# Shaping a Minibinder for Ribonuclease VapC

The target is ribonuclease VapC from Nocardioides.

Target sequence: MYTAYVDSSLLVKVMLEEVESAAVREWVSGNIVLVSSRLLEAEMRRVAARSGIPQADASEALSYVNLVDVPPSAYFGAGIHPDPDLRTLDALHVTVATMIGVDAIATYDVKMAATANAVGLAVITPS

Starting binder sequence: SMTREEKERQEAKEAALIIIKFLFKGYGAEALSAAIRDQLENGSLPLEEAENFLAALEQVSKEHDAEQRQ

In silico complex, binder last:
């Protein structure tokens, strides 16, 4: 069973109309098991609020993804990450992804992709 | 049968090993040791977690060195 960790840069395409949105909607409906941390729920709901999008649309997008609570060890793992330029949320997402044991990180964010590659995680960018 | 506290400690050790195995691929032992010790001294990393990370780092480093000899 193939498992991909998704971030907000990818999942927001489901509730917005951007160039990539059609590809993302098809991809999230496919056979890959989608996982993320509960941080993604907060991120998606903040995007919806900021953009004037109904919370029901954020809920629908989130329904594609299995959410895992952020365990205490993930916070410590993110904190010890040696890259001084790494953003906190990227460090948390990558750490949770490693703890879940995902096959890939699915993201449109260049910094997230670079972080995943640095620790040997595969990256997916649906197109 | 393990107590709840004993189970939580074991889970933290297992998590530390997973986290360090991945970070080691990108950064190696020296950078990780420095980051762990800095977070223990200057950040919020508890002593028990720092010990878990350093023990994991020692284990991963030994496994890596053994693989290089093959």
């Amino acid at each position: 069973m193939y498992t991909a960790y998704v971030d907000s840069s990818l999942l927001v395409k489901v509730m917005l109309e951007e160039v990539e949105s059609a590809a993302v909607r098809e991809w999230v409906s496919g056979n890959i098991v989608l996982v993320s941390s509960r941080l993604l729920e907060a991120e998606m709901r903040r995007v919806a609020a900021r953009s004037g999008i109904p919370q029901a649309d954020a809920s629908e997008a989130l329904s594609y993804v299995n959410l895992v609570d952020v365990p205490p060890s993930a916070y410590f793992g993110a904190g010890i990450h040696p890259d001084p330029d790494l953003r906190t949320l990227d460090a948390l997402h990558v750490t949770v992804a490693t703890m879940i044991g995902v096959d890939a990180i699915a993201t449109y964010d260049v910094k997230m992709a670079a972080t995943a590659n640095a620790v040997g995680l595969a990256v997916i960018t649906p197109s | 049968s393990m107590t709840r506290e004993e189970k939580e400690r074991q889970e933290a050790k297992e998590a530390a090993l997973i986290i360090i195995k991945f970070l080691f691929k990108g950064y190696g032992a020296e950078a990780l040791s420095a980051a762990i010790r800095d977070q223990l001294e200057n950040g919020s990393l508890p002593l028990e977690e720092a010990e878990n990370f350093l023990a994991a780092l020692e284990q991963v480093s030994k496994e890596h060195d053994a693989e290089q000899r093959q």

All structures and binding effects here are computed predictions, not measurements.

## Contacts across the binder's three helices

Variant Ile19Ala has far lower predicted target affinity than the starting design, which remains the current lead. In binder helix 1, Ile19 rests against target Ser73, Gly77, Thr95 and Met99. With alanine, no reliable bound arrangement emerges, probably because a methyl group cannot fill that space.

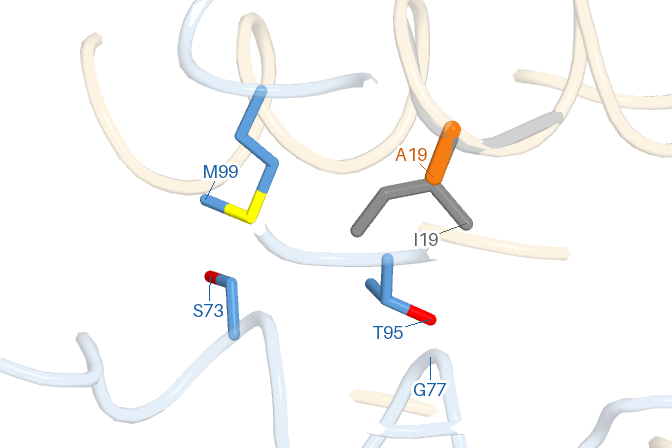
Ile19Ala overlaid on the earlier pose, with the old side chain gray, the new one orange, and target Ser73, Gly77, Thr95 and Met99 blue. Dashes in these pictures mark polar contacts in a single prediction; some don't hold up in repeat predictions, and the text doesn't count them.

Relative to the current lead, Glu49Gln is predicted to bind better, and the swap is kept. Both side chains reach from helix 3 to target Phe76. The contact is unchanged, but a neutral amide may suit this aromatic neighbor better than a negative charge does.

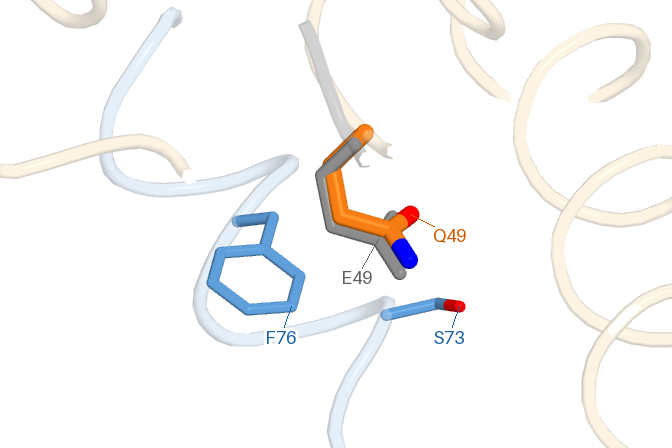
Glu49Gln beside target Ser73 and Phe76.

Leu32Phe gives weaker modelled binding than the current lead and is dropped. This helix 2 position still meets target Pro82, but its neighbors rearrange. Binder Leu23 and Phe53 gain contacts, while Ile19 leaves target Gly77, Lys25 leaves target Val119, and Gly26 loses its backbone hydrogen bond to target Ala118. The rigid ring may nudge helix 1 out of place.

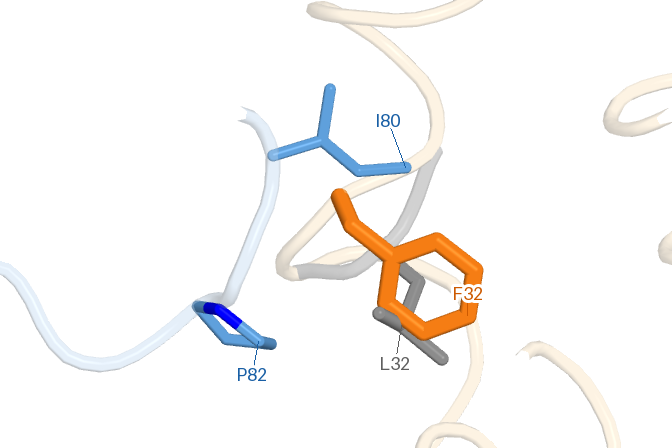
Leu32Phe with target Ile80 and Pro82.

## Along the target's stretch from Gly79 to Asp83

The candidate combining Ile20Thr and Tyr27Met has far lower predicted affinity, so the current lead stands. In helix 1, Ile20 only grazes target Ile80, while Tyr27 lies against target His81 and Pro82. The candidate cannot be placed reliably. Losing the aromatic ring may matter, but the two effects cannot be separated.

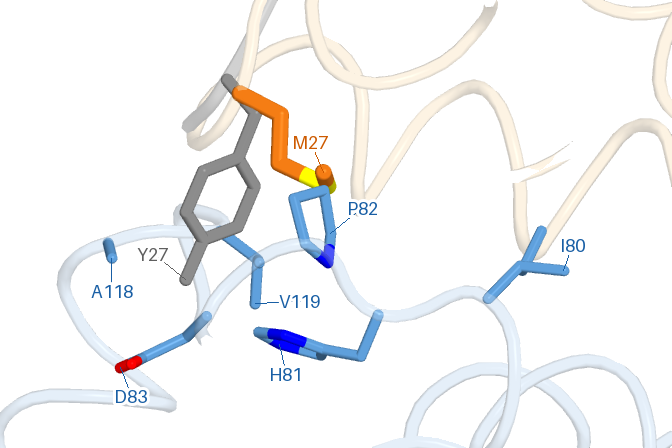
Tyr27Met overlaid on the earlier pose, near target Ile80, His81, Pro82 and Asp83.

Relative to the current lead, Tyr27Lys with Ile36Arg is expected to bind far worse, and neither is kept. Positive charges replace both the ring beside target His81 and Pro82 and the helix 2 isoleucine on target Ile80. No convincing complex results, perhaps because either charge is costly to bury.

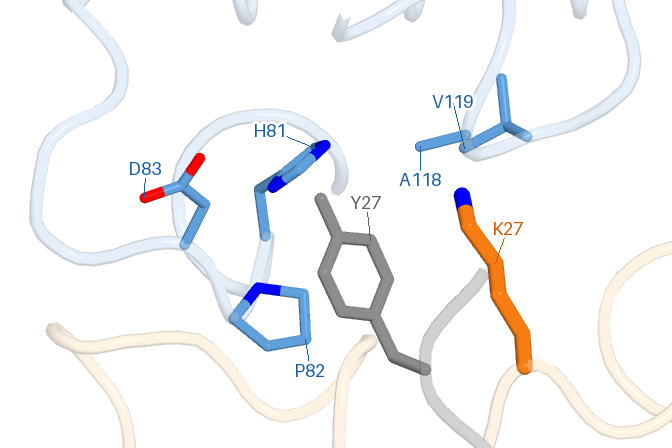
Tyr27Lys overlaid on the earlier pose, near target His81, Pro82 and Asp83.

Gln39Lys gives much stronger predicted binding than the current lead and is carried forward. In helix 2, Gln39 touches target Gly79 and Ile80 and hydrogen bonds to that glycine's backbone. Lysine retains only the packing against Gly79, while binder Tyr27 gains a hydrogen bond to target His81. That bond may help, though the contacts do not fully explain so large a gain.

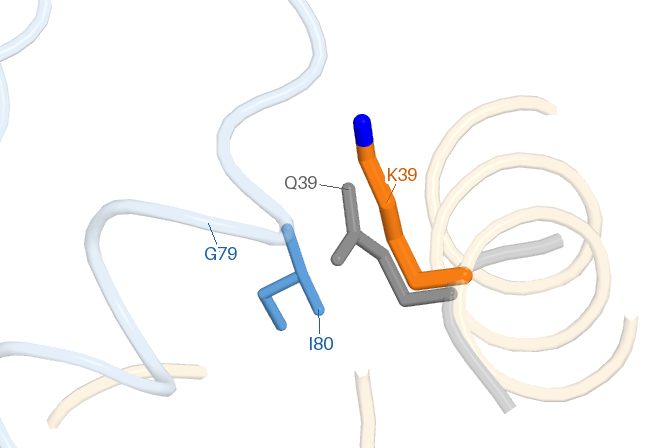
Gln39Lys next to target Gly79 and Ile80.

## The binding faces of helices 1 and 2

Variant Ile19Asn has far lower computed affinity than the current lead and is discarded. Isoleucine fits against target Gly77, Thr95 and Met99, whereas asparagine leaves the binder's placement uncertain. Together with the alanine result, this suggests that the site needs both bulk and nonpolar character.

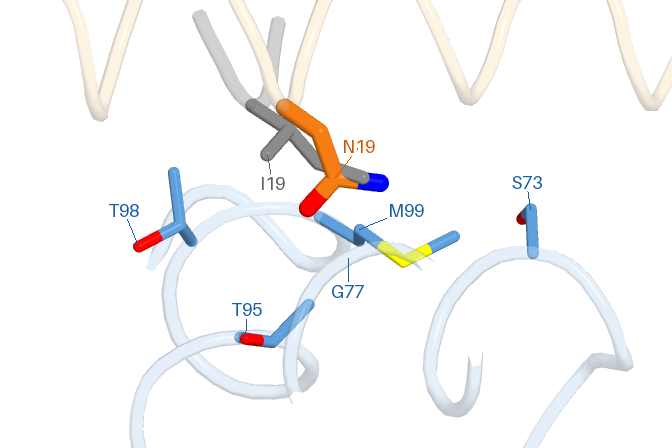
Ile19Asn among target Ser73, Gly77, Thr95, Thr98 and Met99.

Relative to the current lead, Phe22Arg with Tyr27Trp is predicted to bind better, and both swaps are adopted. Arg22 keeps phenylalanine's contacts with target Thr98 and Val119, gives up Leu121, and hydrogen bonds to the target backbone at Val119 and Gly120. Trp27 loses tyrosine's hydrogen bond but covers target Asp83 as well as His81 and Pro82. Elsewhere, binder Ile18 reaches target Thr98, Leu45 reaches target Ile80, Leu23 trades target Ile80 for Pro82, and Gly26 loses its bond to target Ala118. Arginine's long stem and polar tip may help, as may the broader ring, but neither swap is tested alone.

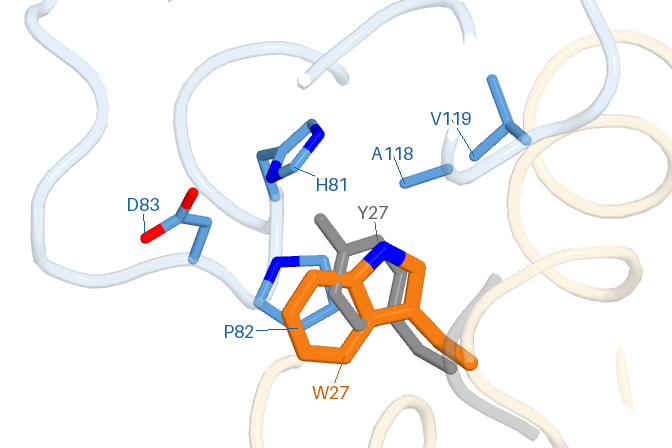
Tyr27Trp with target His81, Pro82, Asp83, Ala118 and Val119.

Lys39Tyr is modelled as a much weaker binder than the current lead, so lysine stays. Lysine now lies along target Gly79 and Ile80, whereas tyrosine turns to target Phe76. Although binder Ala35 and Gln49 gain contacts, Ile36 and Leu45 lose target Ile80, and Leu45 also loses target Phe76. The ring seems to displace useful nonpolar packing.

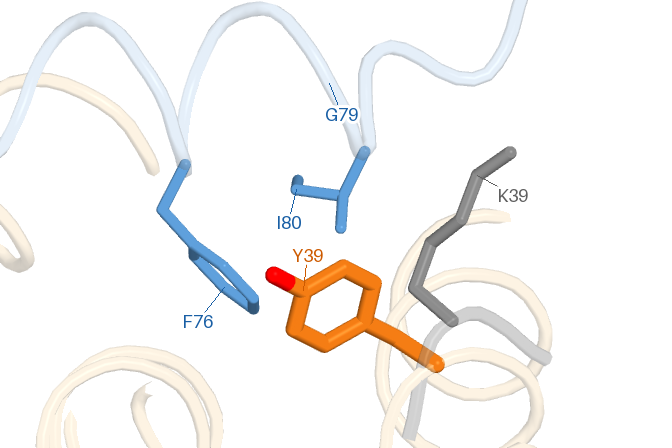
Lys39Tyr near target Phe76, Gly79 and Ile80.

Variant Ile20Val has lower predicted affinity than the current lead and is set aside. The shorter side chain loses a faint contact with target Ile80. Binder Gln49 gains a hydrogen bond to target Ser73, but Lys25 leaves target Val119 and Leu45 leaves target Ile80. Ile20 may therefore support the interface indirectly.

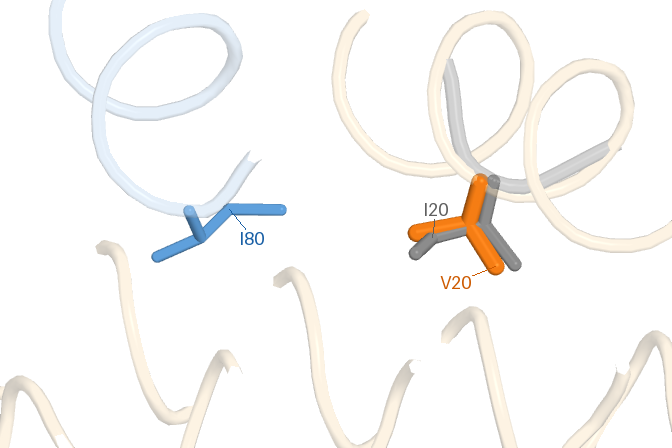
Ile20Val beside target Ile80.

## Around target Phe76 and Val119

Relative to the current lead, Phe53Asn is expected to bind far worse and is not kept. From helix 3, Phe53 spans target Phe76, Gly77 and Ile80. The candidate has no dependable pose, probably because a small polar amide cannot cover this hydrophobic patch.

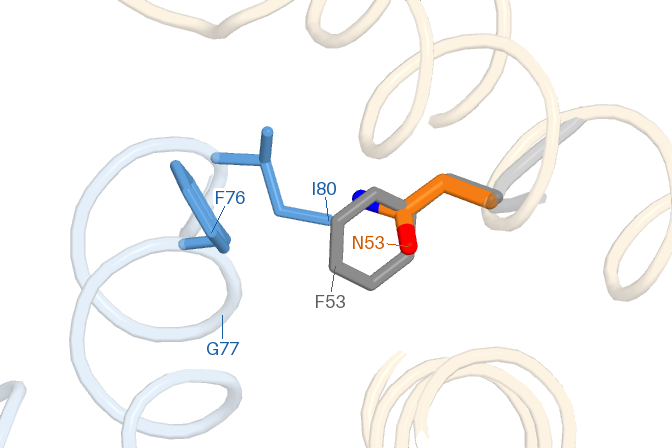
Phe53Asn overlaid on the earlier pose, with target Phe76, Gly77 and Ile80.

Gly26Lys gives weaker computed binding than the current lead, so glycine remains. In helix 1, Gly26 just brushes target Ala118 and Val119. Lysine makes fuller contact with that alanine, yet binder Leu45 loses target Ile80. A long side chain here may disturb how the binder sits.

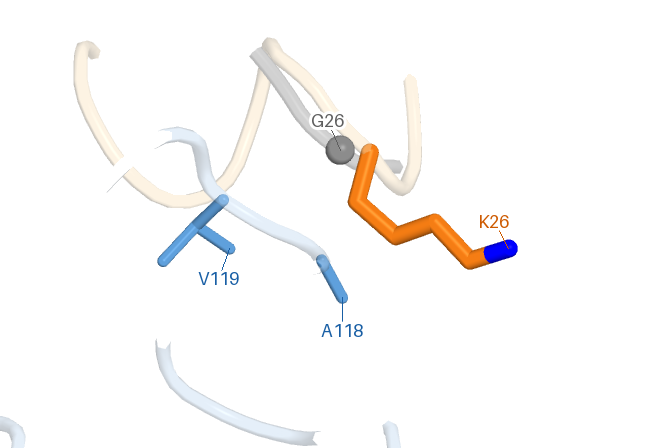
Gly26Lys facing target Ala118 and Val119.

Variant Gln49Pro has far lower predicted affinity than the current lead and is dropped. Proline still touches target Phe76, but binder Leu45 loses target Phe76 and Ile80, and Lys25 loses target Val119. Proline's constrained backbone plausibly distorts helix 3 and the preceding loop.

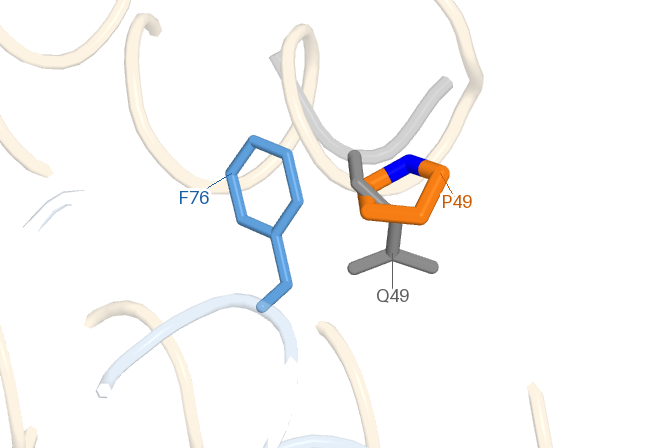
Gln49Pro beside target Phe76.

Relative to the current lead, Trp27Val with Pro46Tyr is predicted to bind far worse, and both are discarded. Valine removes the broad ring over target His81, Pro82 and Asp83, while tyrosine replaces a rigid loop residue resting on target Phe76. No well-defined complex emerges, and either swap could be responsible.

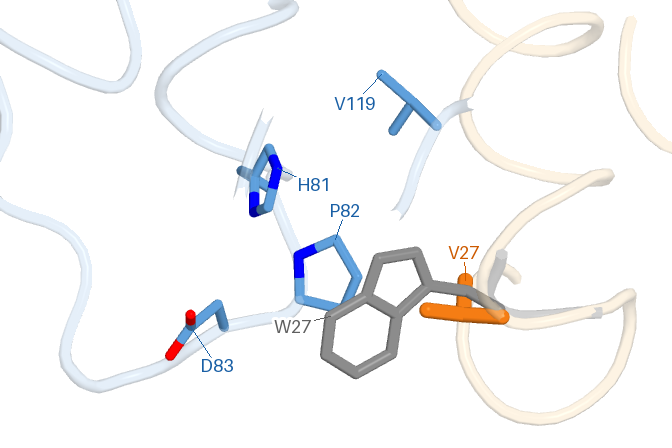
Trp27Val with target His81, Pro82, Asp83 and Val119.

## Beside target Thr98, Ser73 and Pro82

Ile18Asp gives much weaker modelled binding than the current lead and is rejected. In helix 1, Ile18 leans on target Thr98. With aspartate the binder has no trustworthy placement, possibly because a carboxylate must shed water where a hydrocarbon packs easily.

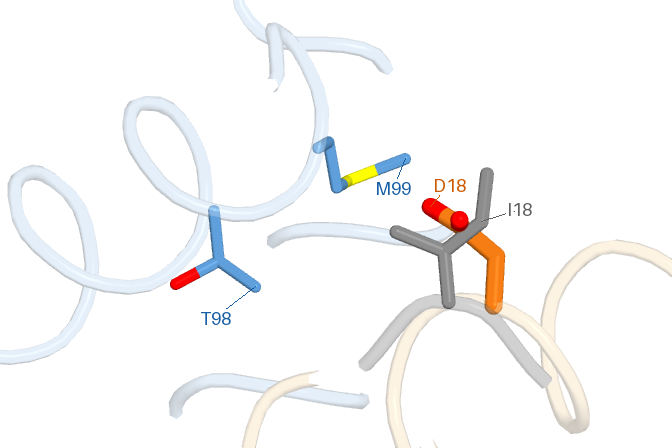
Ile18Asp near target Thr98 and Met99.

Variant Ala12Ser has predicted affinity similar to that of the current lead, which is retained. Either side chain at this helix 1 position only skims target Ser73, so the added hydroxyl appears to offer little.

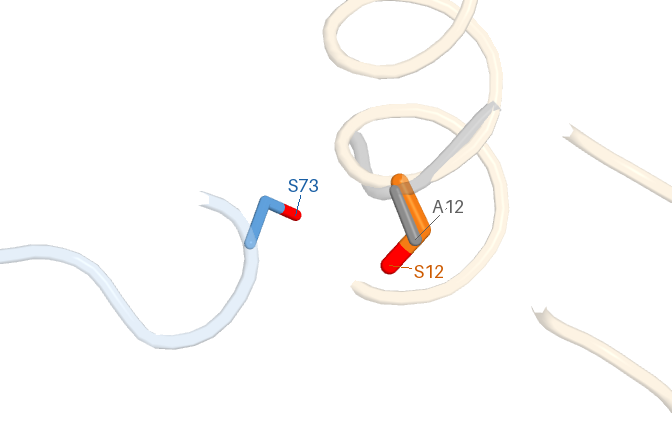
Ala12Ser beside target Ser73.

Relative to the current lead, Ala12Val is expected to bind about the same, and alanine stays. Valine also scarcely reaches target Ser73. Binder Arg22 gains target Leu121 while Lys39 loses target Ile80, shifts that may offset each other.

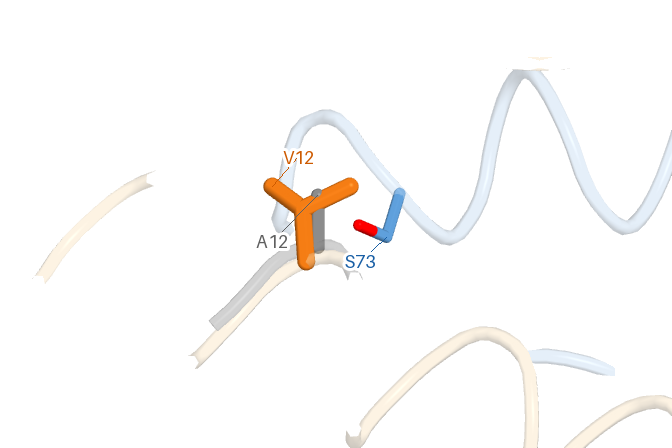
Ala12Val beside target Ser73.

Leu32Met is roughly equivalent to the current lead in predicted binding and is not adopted. Methionine preserves the contact with target Pro82. Binder Arg22 gains target Leu121, while binder Leu23, Lys25 and Phe53 give up some packing. A flexible chain seems easier to accommodate here than phenylalanine's ring.

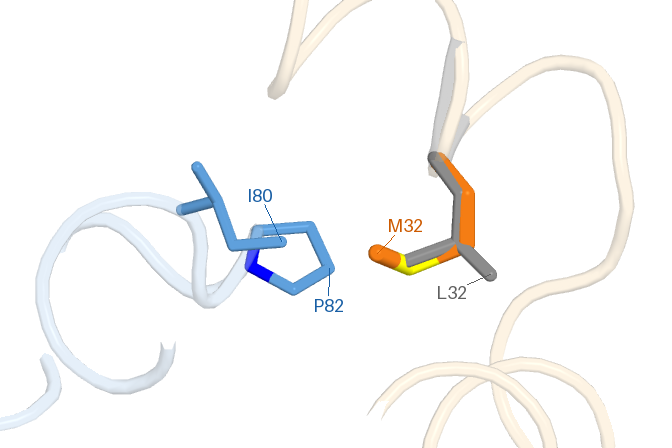
Leu32Met with target Ile80 and Pro82.

## The whole interface

The best design carries Phe22Arg, Tyr27Trp, Gln39Lys and Glu49Gln. It is predicted to bind far better than the starting design, with a confidently modelled interface.

Final binder sequence: SMTREEKERQEAKEAALIIIKRLFKGWGAEALSAAIRDKLENGSLPLEQAENFLAALEQVSKEHDAEQRQ

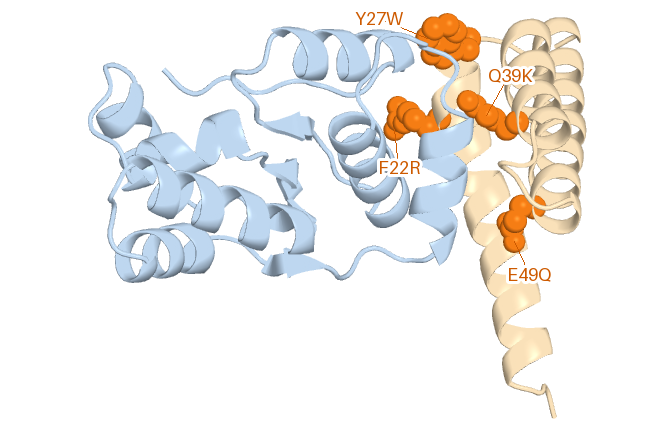
The final complex, with the target pale blue, the binder pale orange, and side chains that differ from the start as orange spheres.

The predictions favor substantial nonpolar side chains at three binder positions: Ile18 against target Thr98, Ile19 against target Gly77, Thr95 and Met99, and Phe53 across target Phe76, Gly77 and Ile80. Binder Ile36, Leu45 and Pro46 extend the cover over target Phe76 and Ile80, and several less favored candidates lose Leu45 contacts.

Around this core, the predictions favor lysine at binder position 39, neutral glutamine at 49, and leucine or methionine at 32. Arg22 and Trp27 are favored as a pair, with arginine bonding to the target backbone at Val119 and Gly120 and tryptophan covering the target loop from His81 to Asp83. Binder position 12 tolerates alanine, serine or valine.

The modelled results argue against small or polar replacements in the binder's core, aromatic rings at 32 or 39, proline at 49, valine at 20, and lysine in place of Gly26.